# Designing a nanobody against a Thiobacillus protein

The target is a haemolysin-type calcium binding-related domain-containing protein from an unclassified Thiobacillus.

Target sequence, possibly a single domain: MVWEHGFQRDGACEHCLYRGGAGDDQITGSQGDDVFSGGTGADRIAGGLGNDTYIFGRGDSMDTVIENDTTAGNADVAQFLSGISADQIWFRQVGNNLETSIIGTSDKLVIKDWYLGSANHVEQFKTTDGAQTLLDSNVANLVNAMASFAPPAAGQTTLPQNYQDALAGVIAANWQ

Starting nanobody, numbered sequentially along the chain: EVQLVESGGGLVQAGGSLRLSCVASGIDFSKAALAWYRQPPGNERDWVATIGRSISLYADSVKGRFTVSRDNAKNTLYLQMNSLEPEDTATYYCWDYDNQIWGQGTLVTVSS

Co-folded model of the target and the binder:
Amino acid sequence: MVWEHGFQRDGACEHCLYRGGAGDDQITGSQGDDVFSGGTGADRIAGGLGNDTYIFGRGDSMDTVIENDTTAGNADVAQFLSGISADQIWFRQVGNNLETSIIGTSDKLVIKDWYLGSANHVEQFKTTDGAQTLLDSNVANLVNAMASFAPPAAGQTTLPQNYQDALAGVIAANWQ
Amino acid sequence: EVQLVESGGGLVQAGGSLRLSCVASGIDFSKAALAWYRQPPGNERDWVATIGRSISLYADSVKGRFTVSRDNAKNTLYLQMNSLEPEDTATYYCWDYDNQIWGQGTLVTVSS
């Protein structure tokens, strides 16, 4: 099932694909295992119950994931699309939220209330090109290491040399 | 005891190629994050490349010319160095991030 344009959907579909398209969308998933693509614009995505996948790519602007699933064994995934490598994703605590961003851009995937409890976590962050996985339990290592630096400036699409020297080890150790 | 032992250094002409090896013992090699650093004569140690389980990262100065790889069955980290330049002359060290241990180094000299 594919949805376009800004809309909110509450459905009984157990394995749906939700697409917001262009514009600022509000997307509410089903109780099943869903796949979400907010598209361009500032989107808010509430995955609901189940093992959900949140797709994020370059040009998606700022998307906010609202995850509140206390189900044991939950396996929600944030999937970064092709053209995004693990060393291009910046991790930062902003208030109660986990902010992930593509360096040098304004593209951000925000996981709301990450720091209020594990029910608000996605369990994995994944890249497409390298098929790399970062577990939620390892996110703090990246956030803590990156907190020593300002995020790369607009237009800096790769890490500067001094950032790479300082961060290469923690990136390599935590993305599996 | 954790040990890293580099080998494969030597004299090579500019434009040439060389492969360095670093044999590790005493670590869980298949899960290790490992790196190559180099120290040019009279200079500080510079980061060259890092390898994890699924990711390889390179300094800008070596991208496209150097390739880091690993053979988990042999507990060996490799650095394939192609299109060598005189500025690549250095002692090359391997580094284990978890144990914070350096190898002894292997000297690479690139002649013009």

All structures and binding outcomes here are computed predictions, and none is measured in an experiment.

## Step 1: I55N

How would you characterise the impact of the binder mutation I55N on the bound state? It is predicted to be greatly destabilised. In the starting design, our baseline, I55 sits in CDR2 and rests against target A86, Q132 and A172. With asparagine, no reliable binding pose emerges. A polar amide probably makes a poor substitute for a hydrophobic side chain here, and I55 stays.

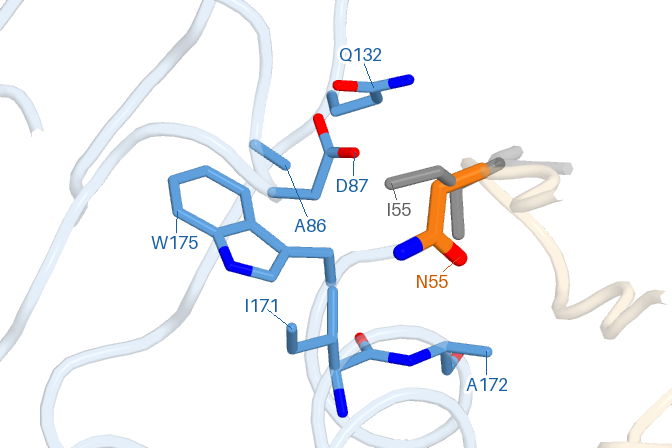
I55N laid onto the baseline pose, with the old side chain gray, the new one orange, and target residues including A86, Q132 and A172 blue. The close-ups each come from a single predicted structure, whose polar contacts are dashed; the text goes by what most predictions agree on, which may be fewer bonds.

## Step 2: R53K

In your opinion, does R53K push the binder's affinity up or down? Down, according to the prediction. R53, in CDR2, lies against the target's final residue, Q176, whereas lysine only grazes target A172. Binder A33 also loses target A172, and binder W47 loses target D165. Positive charge alone seems unable to replace arginine's reach and flat guanidinium group, so the baseline keeps R53.

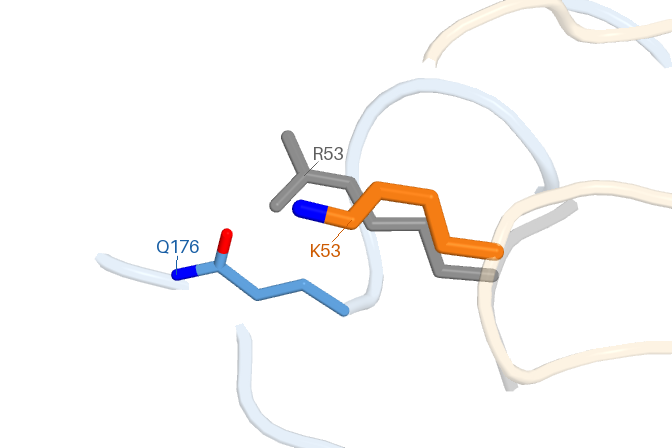
R53K beside target Q176.

## Step 3: R53T

Relative to the baseline, would R53T be expected to raise or lower binding? Lower it, most likely, and by a lot. Arginine's contact with target Q176 gives way to a complex that cannot be modelled with confidence. Threonine gives up both length and charge, which may explain the size of the drop. The mutation is discarded.

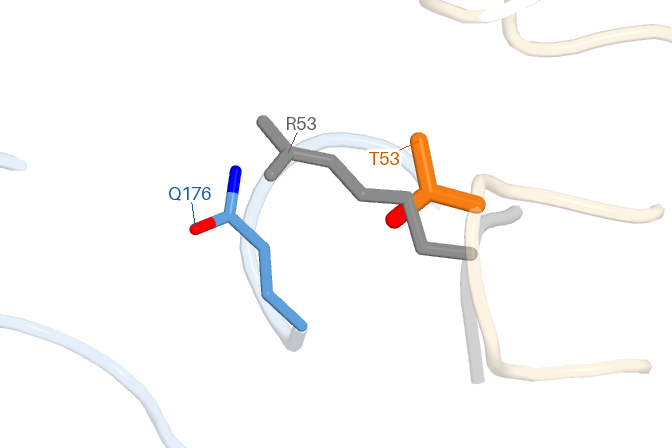
R53T with target Q176.

## Step 4: I55S

What does I55S do to the bound state? It sharply destabilises the modelled complex. Isoleucine reaches target A86, Q132 and A172, while the serine variant has no dependable placement. A second polar replacement faring badly suggests that this spot needs nonpolar bulk, and isoleucine remains.

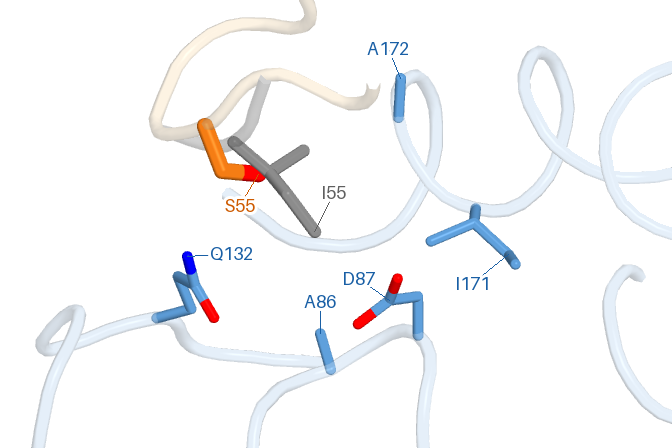
I55S overlaid on the baseline pose near target A86, Q132 and A172.

## Step 5: T50W

Would you say T50W moves affinity up or down? Far down, in the prediction. The compact T50 of CDR2 sits against A168 on a target helix, and the tryptophan variant finds no convincing pose. There is probably too little room for an indole ring so close to the helix. T50 is retained.

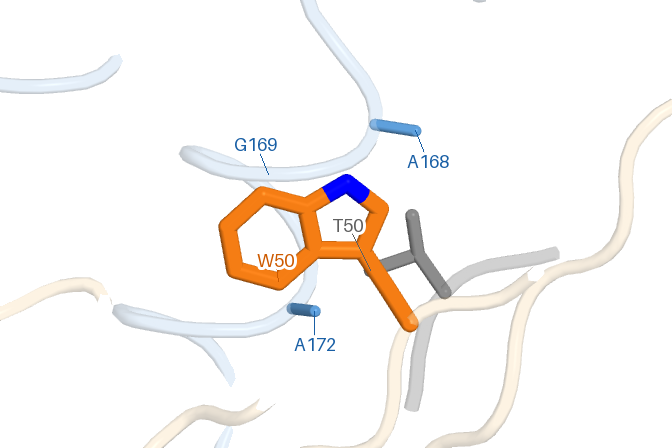
T50W with target A168, G169 and A172.

## Step 6: G52S

Should G52S raise or lower binding compared with the baseline? It is expected to lower it greatly. G52, in CDR2, only brushes target A172, yet with serine the binder's placement becomes uncertain. So light a contact does not explain the loss. Glycine may permit a close approach or a loop shape that other residues resist, and it stays.

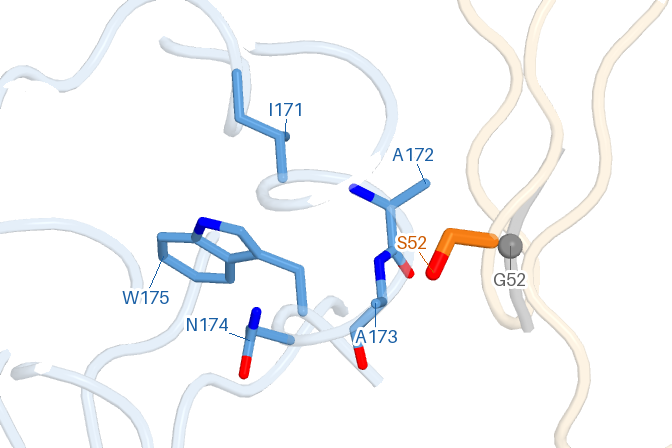
G52S laid onto the baseline pose near target I171, A172 and A173.

## Step 7: R53Q

How does the bound state respond to R53Q? It is strongly destabilised in the prediction. Glutamine makes only glancing contact with target A172, in place of arginine's packing against target Q176. It is shorter than arginine and, unlike lysine, neutral, so reach and charge may both matter. The baseline is unchanged.

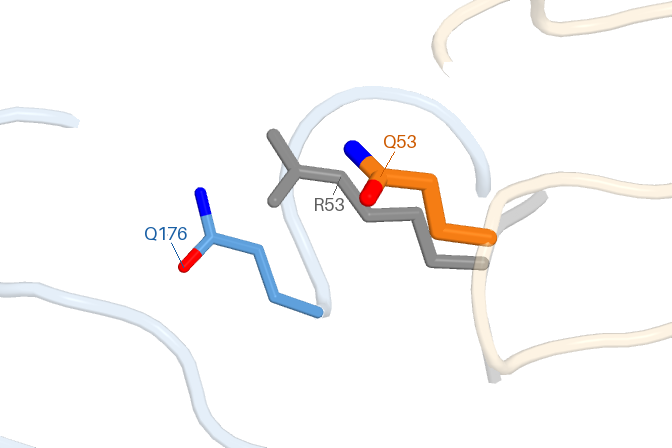
R53Q next to target Q176.

## Step 8: S54T

Which way do you think S54T pushes affinity? Neither direction, it seems: predicted binding is about the same. In CDR2, both residues make a backbone hydrogen bond to target Q132 and lean on target Q176. Threonine lacks serine's hydrogen bond to the backbone of Q176, so that bond may be dispensable or its loss offset. Without a clear gain, S54 stays.

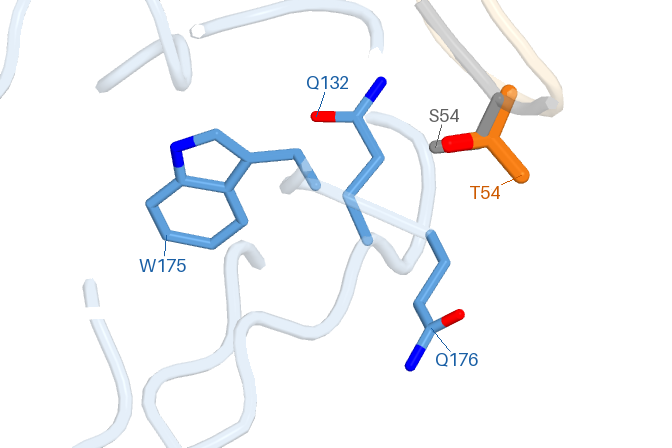
S54T with target Q132, W175 and Q176.

## Step 9: G52R

Against the baseline, would you expect G52R to raise or lower binding? Lower it substantially, most likely. Glycine just reaches target A172, and the arginine variant has no trustworthy pose. With small and large replacements both faring poorly, the position may tolerate no side chain at all. G52 is kept.

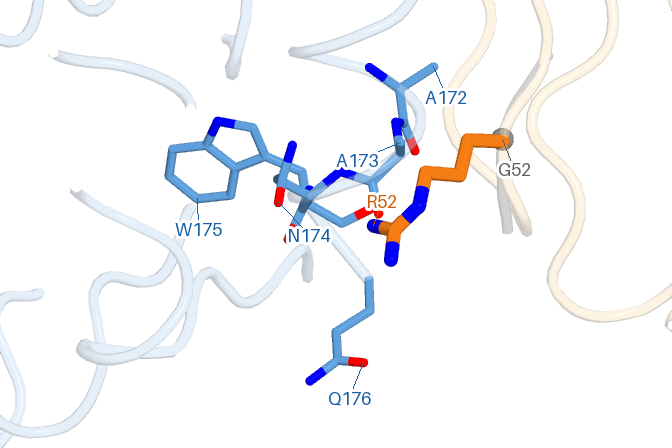
G52R overlaid on the baseline pose beside target A172 through Q176.

## Step 10: Y97H

How would you describe the effect of Y97H on the bound state? It is predicted to be stabilised. Y97, in CDR3, contacts target G169, and histidine keeps that contact while adding target V170 and A173. Binder S54 also gains packing against target Q132. The smaller ring plausibly nestles better along the helix. Y97H joins the baseline.

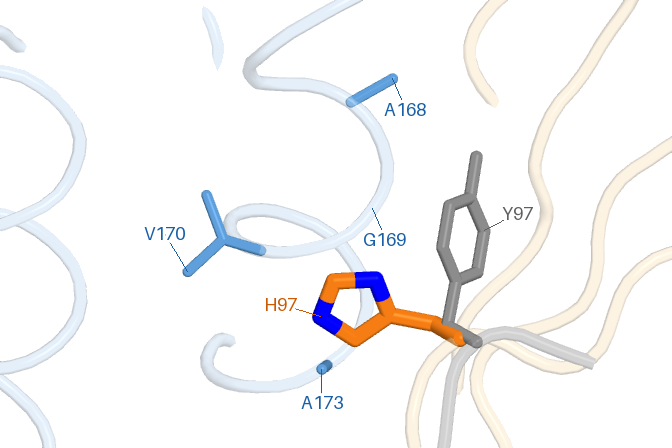
Y97H with target G169, V170 and A173.

## Step 11: I55L

Does I55L, in your view, send affinity up or down? Down, as computed. In the current baseline, I55 contacts target A172, while leucine meets target A86, Q132 and I171 instead. Elsewhere, binder A33 loses target A172, binder R53 loses target Q176, and binder S54 loses its backbone hydrogen bond to target Q132. Leucine's different branching may displace its neighbours, suggesting that shape matters alongside hydrophobicity. I55 stays.

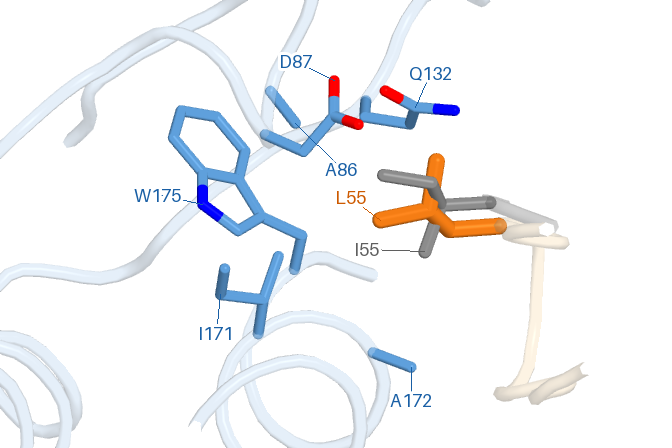
I55L among target A86, Q132, I171 and A172.

## Step 12: H97W

Is H97W likely to raise or lower binding relative to the baseline? It is predicted to lower it by a wide margin. Histidine fits against target G169, V170 and A173, but tryptophan leaves the pose unresolved. Its fused rings are probably too bulky, consistent with histidine outperforming tyrosine. H97 is carried forward.

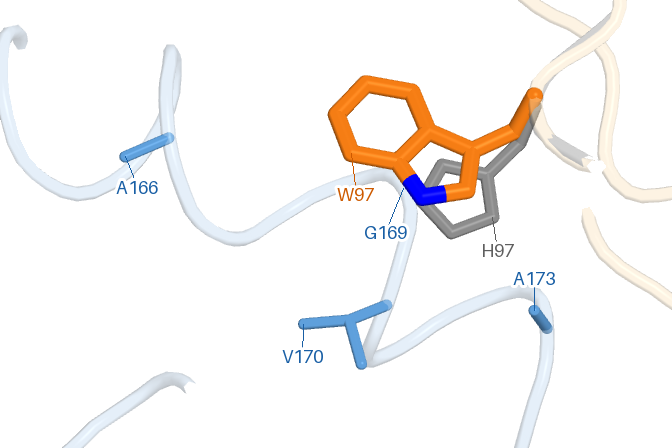
H97W laid onto the baseline pose near target G169, V170 and A173.

## Step 13: L57V

What impact does L57V have on the bound state? The modelled complex is severely destabilised. L57, in CDR2, bridges target D87 on one helix and A168 and I171 on another. The valine variant cannot be placed reliably, perhaps because its shorter side chain fails to span that gap. The mutation is dropped.

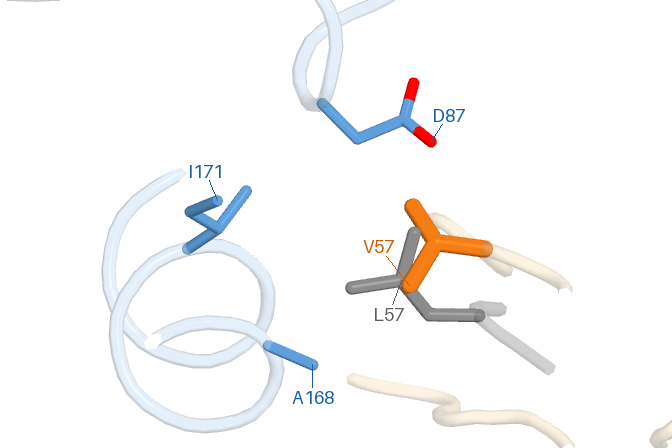
L57V with target D87, A168 and I171.

## Step 14: L57F

Would you judge that L57F shifts affinity up or down? Up, by prediction. Phenylalanine touches the same target residues as leucine, D87, A168 and I171, and its larger ring may fill the space between them more completely. Binder I55 gains contact with target D87. Binder D60, in the framework, packs against target Q161 and recovers the backbone hydrogen bond to it seen in the starting design. L57F joins Y97H in the baseline.

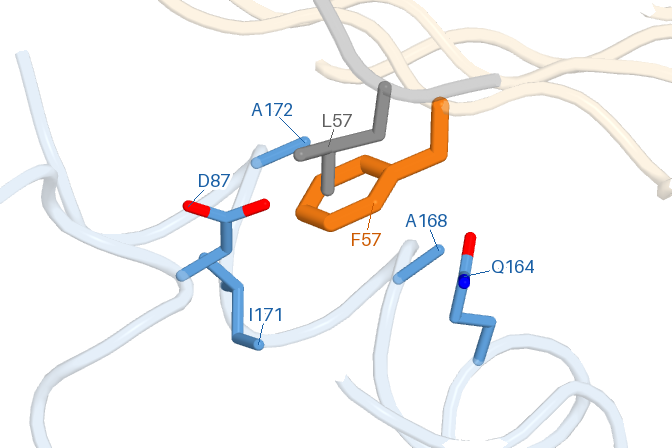
L57F beside target D87, A168 and I171.

## Step 15: R53N

Compared with the baseline, should R53N raise or lower binding? Lower it considerably, most likely. Arginine rests on target Q176, whereas asparagine yields no credible pose. Like threonine and glutamine, it is shorter and neutral, which again suggests a need for length and charge. R53 stays.

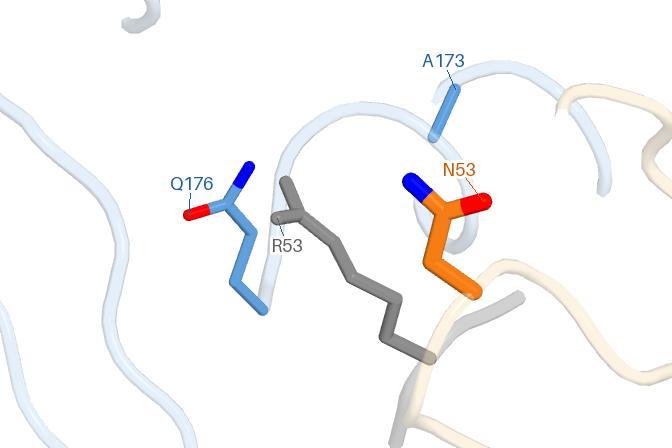
R53N with target A173 and Q176.

## What the predictions favor

The best design carries Y97H and L57F and is predicted to bind far better than the starting nanobody, with a confidently modelled interface.

Final sequence: EVQLVESGGGLVQAGGSLRLSCVASGIDFSKAALAWYRQPPGNERDWVATIGRSISFYADSVKGRFTVSRDNAKNTLYLQMNSLEPEDTATYYCWDHDNQIWGQGTLVTVSS

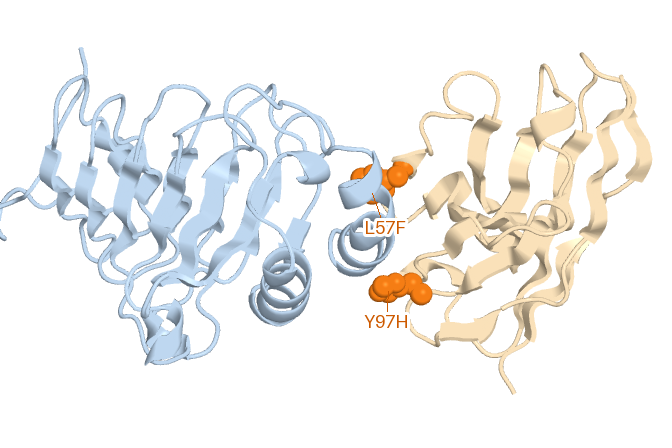
The final complex, with the target pale blue, the binder pale orange, and the side chains of binder F57 and H97 as orange spheres.

The predictions favor a binder that fits closely along the target's helical surface from Q161 to A173. Binder A33, W47 and D60 contribute contacts there, though none is varied. Size appears decisive at binder positions 57 and 97: the first prefers phenylalanine's broad hydrophobic ring, and the second histidine's compact one.

Elsewhere in CDR2, the predictions favor isoleucine at 55, arginine at 53 to reach target Q176, and glycine at 52. Position 54 accepts serine or threonine, both preserving the backbone hydrogen bond to target Q132. The binder changes to avoid are tryptophan at 50 or 97, a side chain at 52, shorter residues at 53 or 57, and polar or differently branched residues at 55.